Interviewer: What surface of the target does this nanobody cover?

Designer: The target is a phage transcriptional protein from Gammaproteobacteria. The nanobody covers a patch of helices and adjoining loops, including a stretch near the C-terminus. Every structure and binding outcome here comes from computation, not experiment.

Interviewer: The target sequence is: MTAQPTQINLLNHHAAKRLRQLREQMALSRPKFADLLGIPPTTIKNYELGYREIGGGLFLLIANHPDLKQHIDWLLTGQAPSQIAEA

The starting nanobody is: QVQLVESGGGLVQAGGSLRLSCAASGFKYGIFIMAWFRRAPGKEREFVAAIRLLEDTTYYADSVKGRFTISRDHAKNTVSLQMNSLRPEDTAVYYCAAADSMITRVNRPEGYDYWGQGTRVTVSA

The predicted pose of the binder on its target:
């Protein structure tokens, strides 16, 4: 059995949902979000709707964008930032 | 112009309930965390509750767990604090706070860049 294709599909499905959540929380349309990243709006649409697996290039663009890089860990993993226990 | 507007404060008897609301506007790329803090006369600001708006993760001070519920309106940058089983020690001015950046210590007021004017809650014995 090779790597788990159904696991990758599930991870992509959840990442696509989080991508849409990020864009909507920022109050950006798909064209404006695409402009922010320098990619076509149709690419954002295809990723969000699951028509296409999210390419690594999108994650690289987000990780290196000053307004978006803070969200890359959540986008990849779905995990909230750790709450540091108070000392 | 970033603006946070609180509403819903007032006078209530012990054991009663109030619901506070905070509406956020004027952010360039939205906001990602909102919180409630309170200040009683003669005391420092105290953390009450926070919510991370992408993750919907909630946090509460121990003194309010089980009595207060923070929630958000997914259609807009509005959060509410439902306060049940109110006690006289809950009397304070309640402040809404927000950040447009990552905060790893949600209970520390220094992490929040935007603050409302506050709404007074008085709980009578």
């Amino acid at each position: 059995m090779t790597a788990q294709p159904t696991q990758i599909n599930l991870l992509n499905h959840h990442a696509a949902k989080r991508l849409r959540q990020l864009r909507e929380q920022m109050a950006l349309s798909r064209p404006k979000f695409a402009d922010l990243l320098g990619i076509p709006p149709t690419t954002i649409k295809n990723y969000e709707l699951g028509y296409r697996e999210i390419g690594g290039g999108l994650f690289l663009l987000i990780a290196n964008h000053p307004d978006l890089k803070q969200h890359i860990d959540w986008l990849l993993t779905g995990q909230a930032p750790s709450q540091i226990a108070e000392a | 112009q970033v603006q946070l507007v609180e509403s819903g404060g007032g006078l209530v008897q012990a054991g009663g309930s109030l619901r506070l609301s905070c509406a956020a506007s004027g952010f360039k790329y939205g906001i990602f965390i909102m919180a409630w803090f309170r200040r009683a006369p003669g005391k420092e600001r105290e953390f009450v509750a926070a919510i991370r708006l992408l993750e919907d993760t909630t946090y509460y001070a121990d003194s309010v767990k089980g009595r207060f519920t923070i929630s958000r309106d997914h259609a807009k940058n509005t959060v509410s604090l439902q306060m049940n089983s109110l006690r006289p020690e809950d009397t304070a001015v309640y402040y809404c706070a927000a950040a447009d950046s990552m905060i790893t210590r949600v209970n520390r007021p220094e992490g929040y860049d935007y603050w409302g004017q506050g709404t007074r809650v008085t709980v009578s014995a």

Numbering runs sequentially along each chain, and each candidate is compared with the parent, the best design so far. What does L to W at binder position 54, in CDR2, do?

Designer: Computed binding goes down sharply. The leucine rests against target L22, Q25 and W74, whereas with tryptophan the nanobody has no reliable placement. The double ring is probably too bulky for that space.

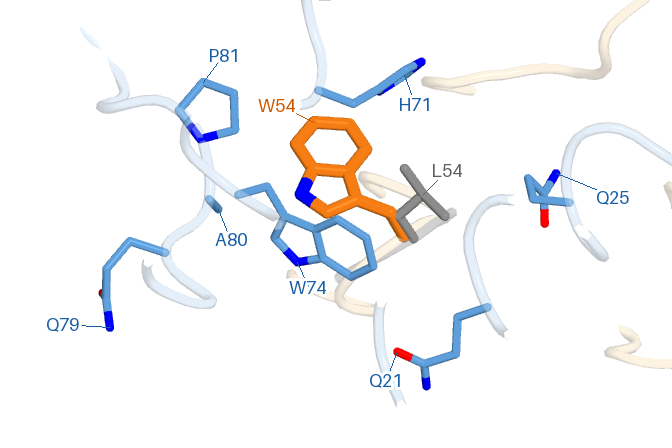
L to W at position 54, overlaid on the parent's pose near target Q25, H71 and W74, with the old side chain gray, the new one orange and target residues blue. Here and below, any dashes link polar atoms that lie close in one sampled model; the text goes by what most predictions agree on, which may be fewer bonds.

Interviewer: What about F to H at position 32 in CDR1, together with L to Y at position 53 in CDR2?

Designer: The pair is predicted to be very damaging. Binder F32 lies against target L22, Q25, M26 and H71, while binder L53 only grazes target Q25. The candidate has no dependable pose. A polar histidine may suit that largely greasy patch poorly, but the two replacements cannot be judged separately.

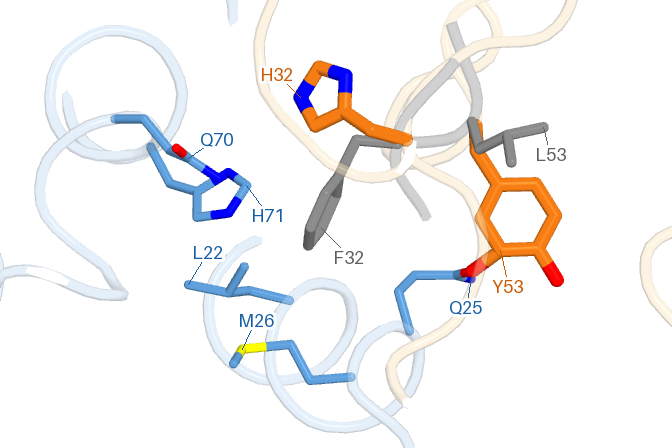
F to H at position 32 and L to Y at position 53, with target L22, Q25, M26 and H71.

Interviewer: And I to P at position 31, in CDR1?

Designer: The modelled interaction gets stronger, and this candidate becomes the parent. Both residues make a backbone hydrogen bond to target Q25, so the contacts don't explain the gain. Proline restricts the backbone and may steady the loop in a useful shape.

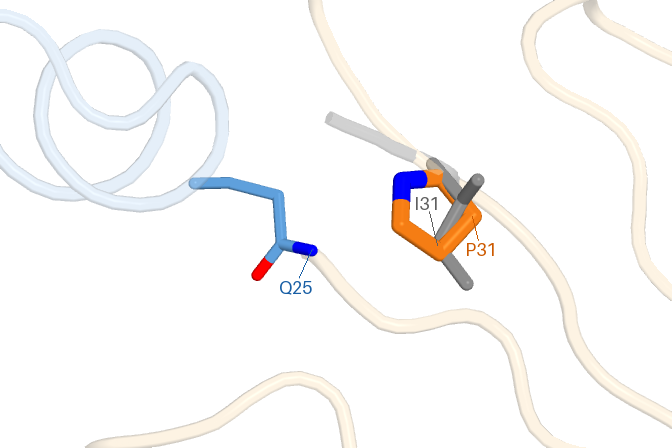
I to P at position 31, with target Q25.

Interviewer: In CDR3, how does S to K at position 101 fare alongside R to E at position 105?

Designer: Together they are predicted to boost binding, and both are carried forward. Position 101 only brushes target Q70, before and after. Binder R105 skims target Q83 through E86, whereas the glutamate settles against target I84. That closer fit may help, though neither replacement can take the credit alone.

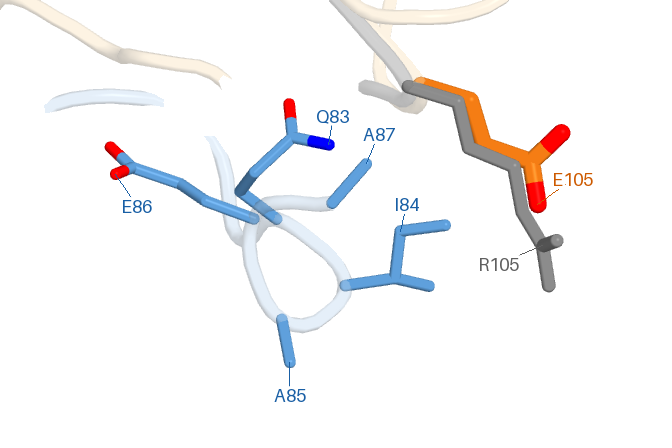
R to E at position 105, with target Q83 through A87.

Interviewer: What follows from Y to D at position 29 in CDR1, plus I to L at position 103 in CDR3?

Designer: The modelled interaction gets much weaker. Binder Y29 sits against target M26, L28, L36 and D67, while binder I103 has no consistent contact in this parent. The candidate cannot be placed with confidence. Aspartate removes a ring from a hydrophobic patch and could repel target D67, although the other replacement may contribute.

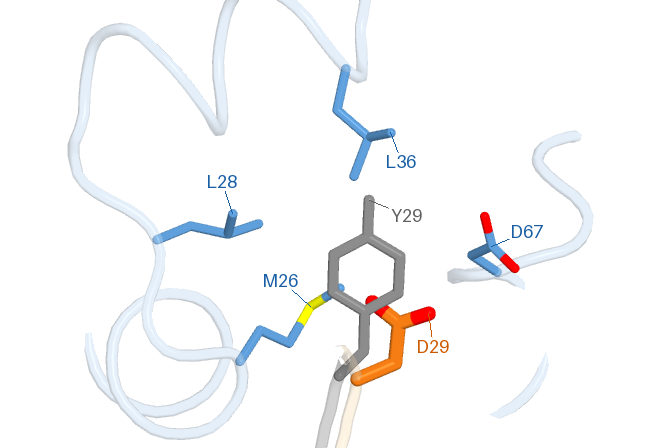
Y to D at position 29, overlaid on the parent's pose, with target M26, L28, L36 and D67.

Interviewer: How about F to I at position 32, on its own?

Designer: It is predicted to diminish binding greatly. Of the phenylalanine's target partners, L22, Q25, M26 and H71, isoleucine keeps only H71. Over in CDR3, binder V106 also loses its hydrogen bond and packing with target Q83. A shorter, branched side chain apparently cannot span the surface that the flat ring covers.

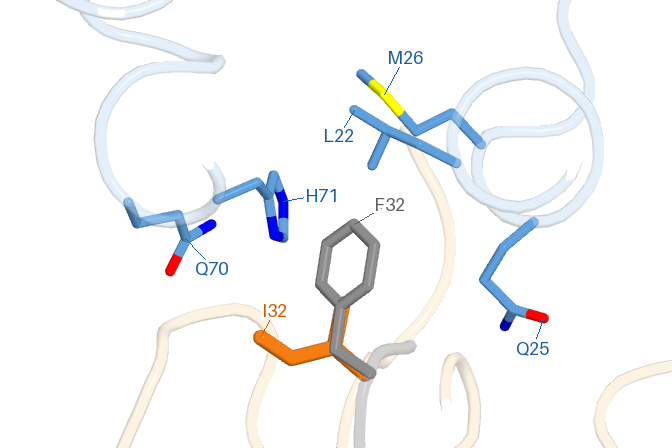
F to I at position 32, with target L22, Q25, M26 and H71.

Interviewer: What happens with E to Y at position 55, in CDR2?

Designer: Computed binding goes down a long way. The tyrosine keeps the glutamate's contacts with target W74 and A80 and adds P81, while binder T104 gains contact with target I84. These contacts don't account for the loss, and they show that touching more of the target need not improve a design.

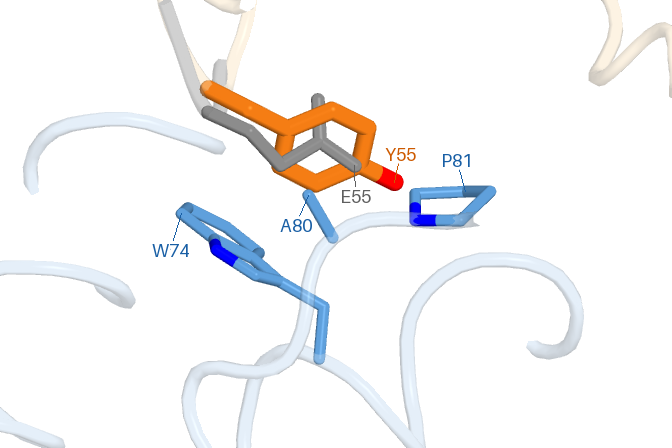
E to Y at position 55, with target W74, A80 and P81.

Interviewer: And E to Y at position 105, in CDR3?

Designer: This replacement is predicted to be highly advantageous, and the candidate is the new parent. Where glutamate meets target I84, tyrosine lies against target Q83 and A85. Its broad ring plausibly suits this stretch of loop.

Other contacts shift too. Binder framework residue F47 reaches target I84, binder R52 reaches target A80, and binder L54 trades packing against target Q21 for a backbone hydrogen bond to it. Binder E55 lets go of target A80, and binder V106 loses a hydrogen bond to target Q83. The benefit may come partly from this wider resettling.

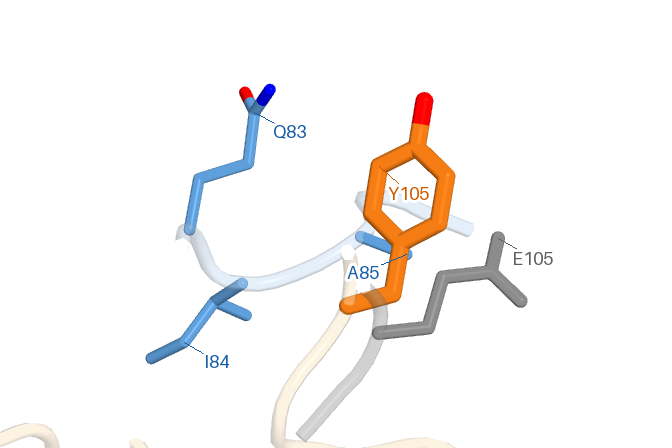
E to Y at position 105, with target Q83, I84 and A85.

Interviewer: What does Y to R at position 29 do?

Designer: The modelled interaction becomes far weaker. Arginine forms a salt bridge with target D67 and still touches M26, but gives up the tyrosine's contact with L28. Backbone hydrogen bonds from binder L54 to target Q21 and from binder D100 to target Q70 also disappear. A charge pair seems a poor substitute for a ring covering this patch.

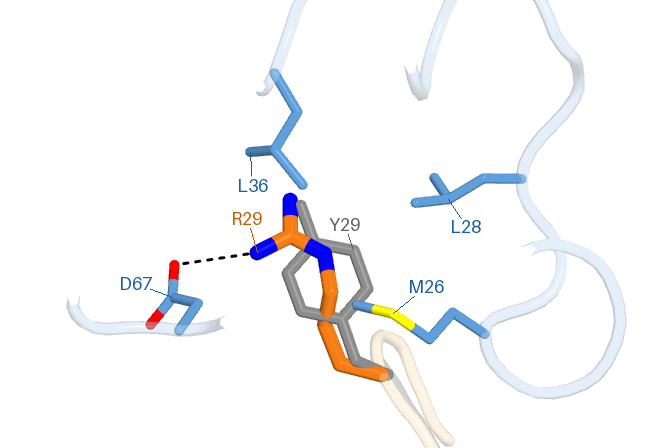
Y to R at position 29, with target M26, L28, L36 and D67.

Interviewer: How does R to S at position 52, in CDR2, turn out?

Designer: Computed binding drops steeply. The arginine lies along target A80 and P81, while serine makes no lasting contact. Binder T57 loses target A80 as well, and new contacts from binder F32 to target L22 and binder L53 to target Q25 don't compensate. Arginine's reach probably matters here, since a long charged side chain also offers packing surface.

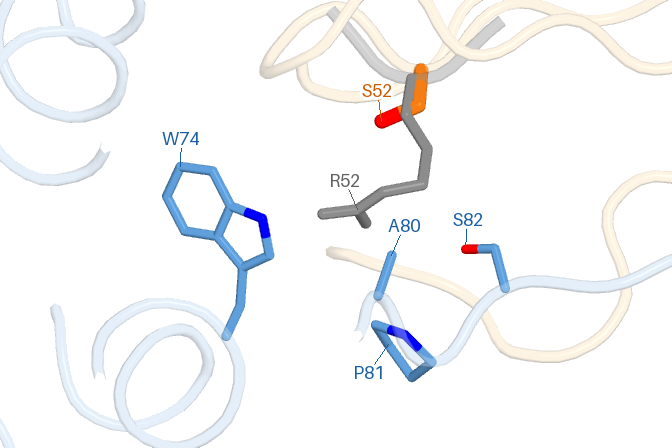
R to S at position 52, with target W74, A80, P81 and S82.

Interviewer: What about F to W at position 32?

Designer: It is predicted to diminish binding. In this parent the phenylalanine touches target Q25, M26 and H71, and tryptophan keeps those and adds L22. Binder L53 and L54 gain some packing, but the backbone hydrogen bonds from binder L54 to target Q21 and binder D100 to target Q70 are lost. The larger ring may nudge the neighbouring loops out of place.

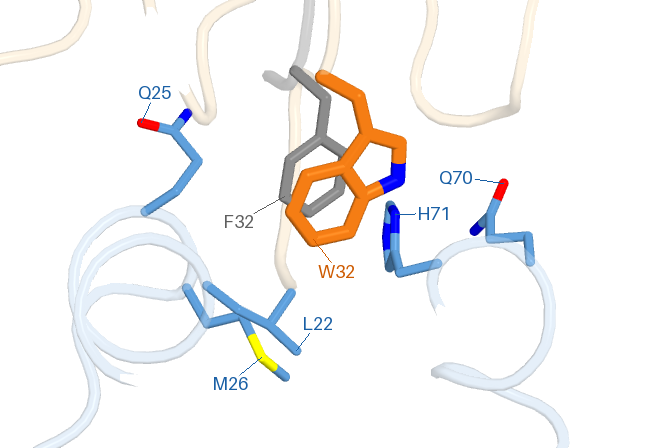
F to W at position 32, with target L22, Q25, M26 and H71.

Interviewer: And Y to H at position 29?

Designer: The modelled interaction gets weaker. Histidine holds on to target M26 and L28 but not D67, while binder L53 picks up target Q25. The loss is milder than with arginine, which suggests that a smaller ring does part of the tyrosine's job.

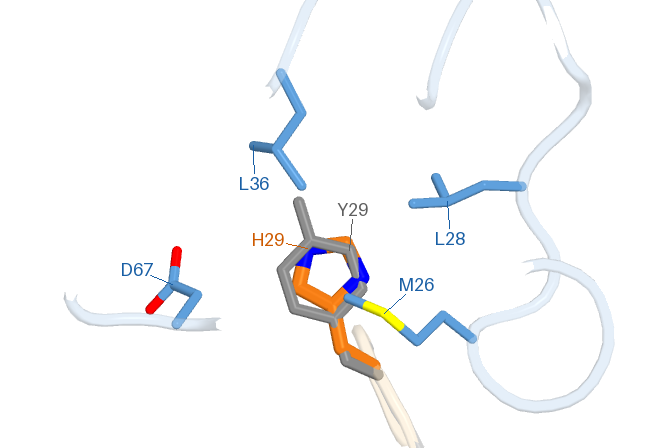
Y to H at position 29, with target M26, L28, L36 and D67.

Interviewer: What comes of Y to N at position 59, in CDR2?

Designer: That is predicted to be severely damaging. The tyrosine hydrogen-bonds to the backbone of target S82 and lies across S82, Q83 and I84. Asparagine retains only I84. Despite some new packing on the helices, binder R52 and T57 both lose target A80, and binder L54 loses its bond to target Q21. Asparagine can form hydrogen bonds, but it is probably too short to make the tyrosine's.

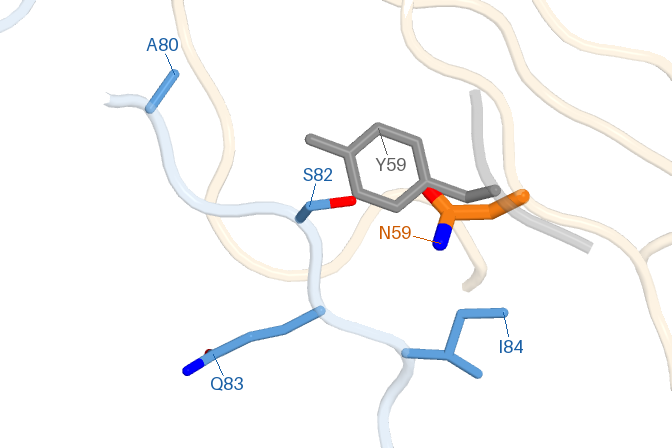
Y to N at position 59, with target A80, S82, Q83 and I84.

Interviewer: How about R to D at position 52, combined with N to A at position 107 in CDR3?

Designer: Computed binding falls far below the parent's. Arginine rests on target A80 and P81, but aspartate hardly reaches P81. Binder N107 contacts target I84 and A85 and bonds to the A85 backbone, whereas alanine moves to target Q83, with packing and a backbone-to-backbone bond. Binder F47 also shifts from target I84 to Q83, and binder Y59 loses its bond to target S82. The target loop seems to sit differently, and either replacement could be responsible.

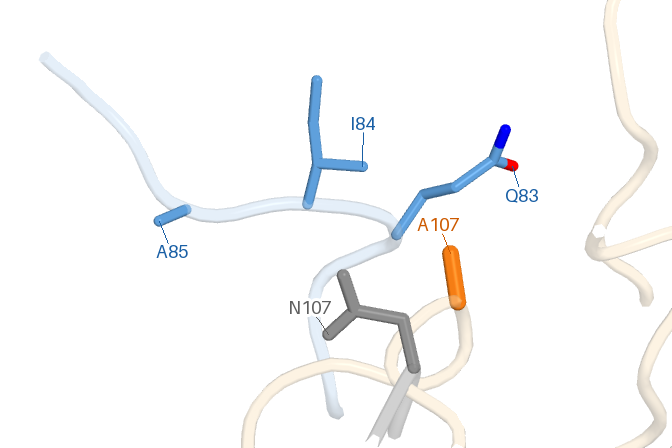
N to A at position 107, with target Q83, I84 and A85.

Interviewer: What does T to S at position 104, in CDR3, do?

Designer: It is predicted to be tolerated, with essentially no change, so the parent stays. Either residue bonds through its backbone to the backbone of target Q83, which presumably makes threonine's extra methyl group dispensable.

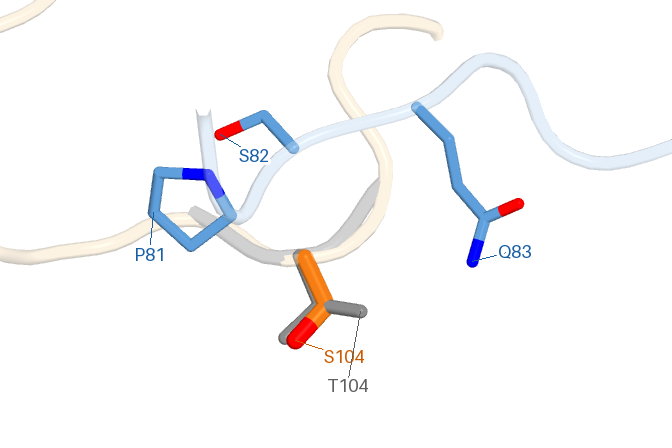
T to S at position 104, with target P81, S82 and Q83.

Interviewer: And P to S at position 31, with Y to T at position 59?

Designer: The modelled interaction weakens greatly. Serine preserves the backbone bond to target Q25. Threonine touches only target I84, giving up the tyrosine's hold on S82 and Q83. CDR3 gains some contacts, but binder R52 and T57 lose target A80, and binder L54 loses its bond to target Q21. The resemblance to the asparagine candidate points toward position 59, though removing the proline may also cost something.

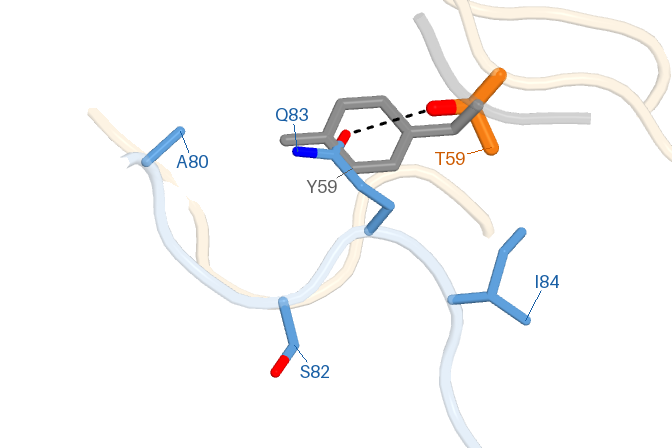
Y to T at position 59, with target A80, S82, Q83 and I84.

Interviewer: Which design comes out best overall?

Designer: The one with I to P at position 31, S to K at position 101 and R to Y at position 105. Its predicted binding is far stronger than the starting nanobody's, and its interface is modelled with confidence.

Its sequence is: QVQLVESGGGLVQAGGSLRLSCAASGFKYGPFIMAWFRRAPGKEREFVAAIRLLEDTTYYADSVKGRFTISRDHAKNTVSLQMNSLRPEDTAVYYCAAADKMITYVNRPEGYDYWGQGTRVTVSA

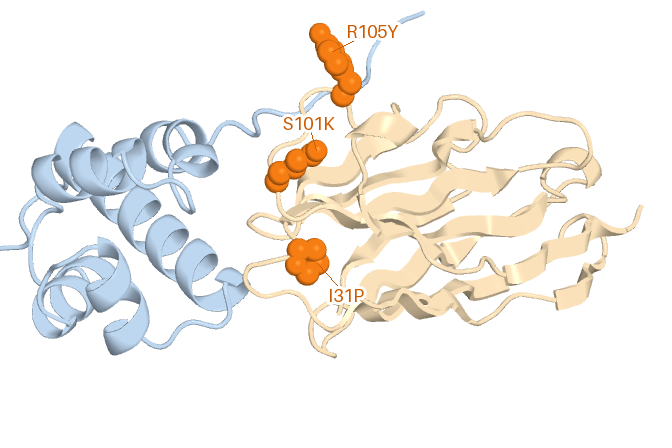
The whole final complex, with the target pale blue, the binder pale orange and the side chains that differ from the start as orange spheres.

Interviewer: So what does this target want from a binder?

Designer: On the helical side, the predictions favor closely fitted aromatic and hydrophobic side chains: binder Y29 over target M26, L28 and D67, binder F32 against target Q25, M26 and H71, and binder L54 beside target L22 and W74. They also prefer proline to isoleucine at binder position 31.

Along the target loop from A80 to A85, they favor long or broad side chains, namely binder R52, Y59 and Y105, together with backbone hydrogen bonds from CDR3. Binder position 104 accepts threonine or serine, and the separate value of binder K101 and N107 is unresolved.

They argue against shortening binder residue 52 or 59, removing the ring at 29 or 32, and placing histidine at 29, tryptophan at 32 or 54, or tyrosine at 55. An added contact or salt bridge is no assurance of better computed binding, especially when existing packing or backbone bonds are lost along the way.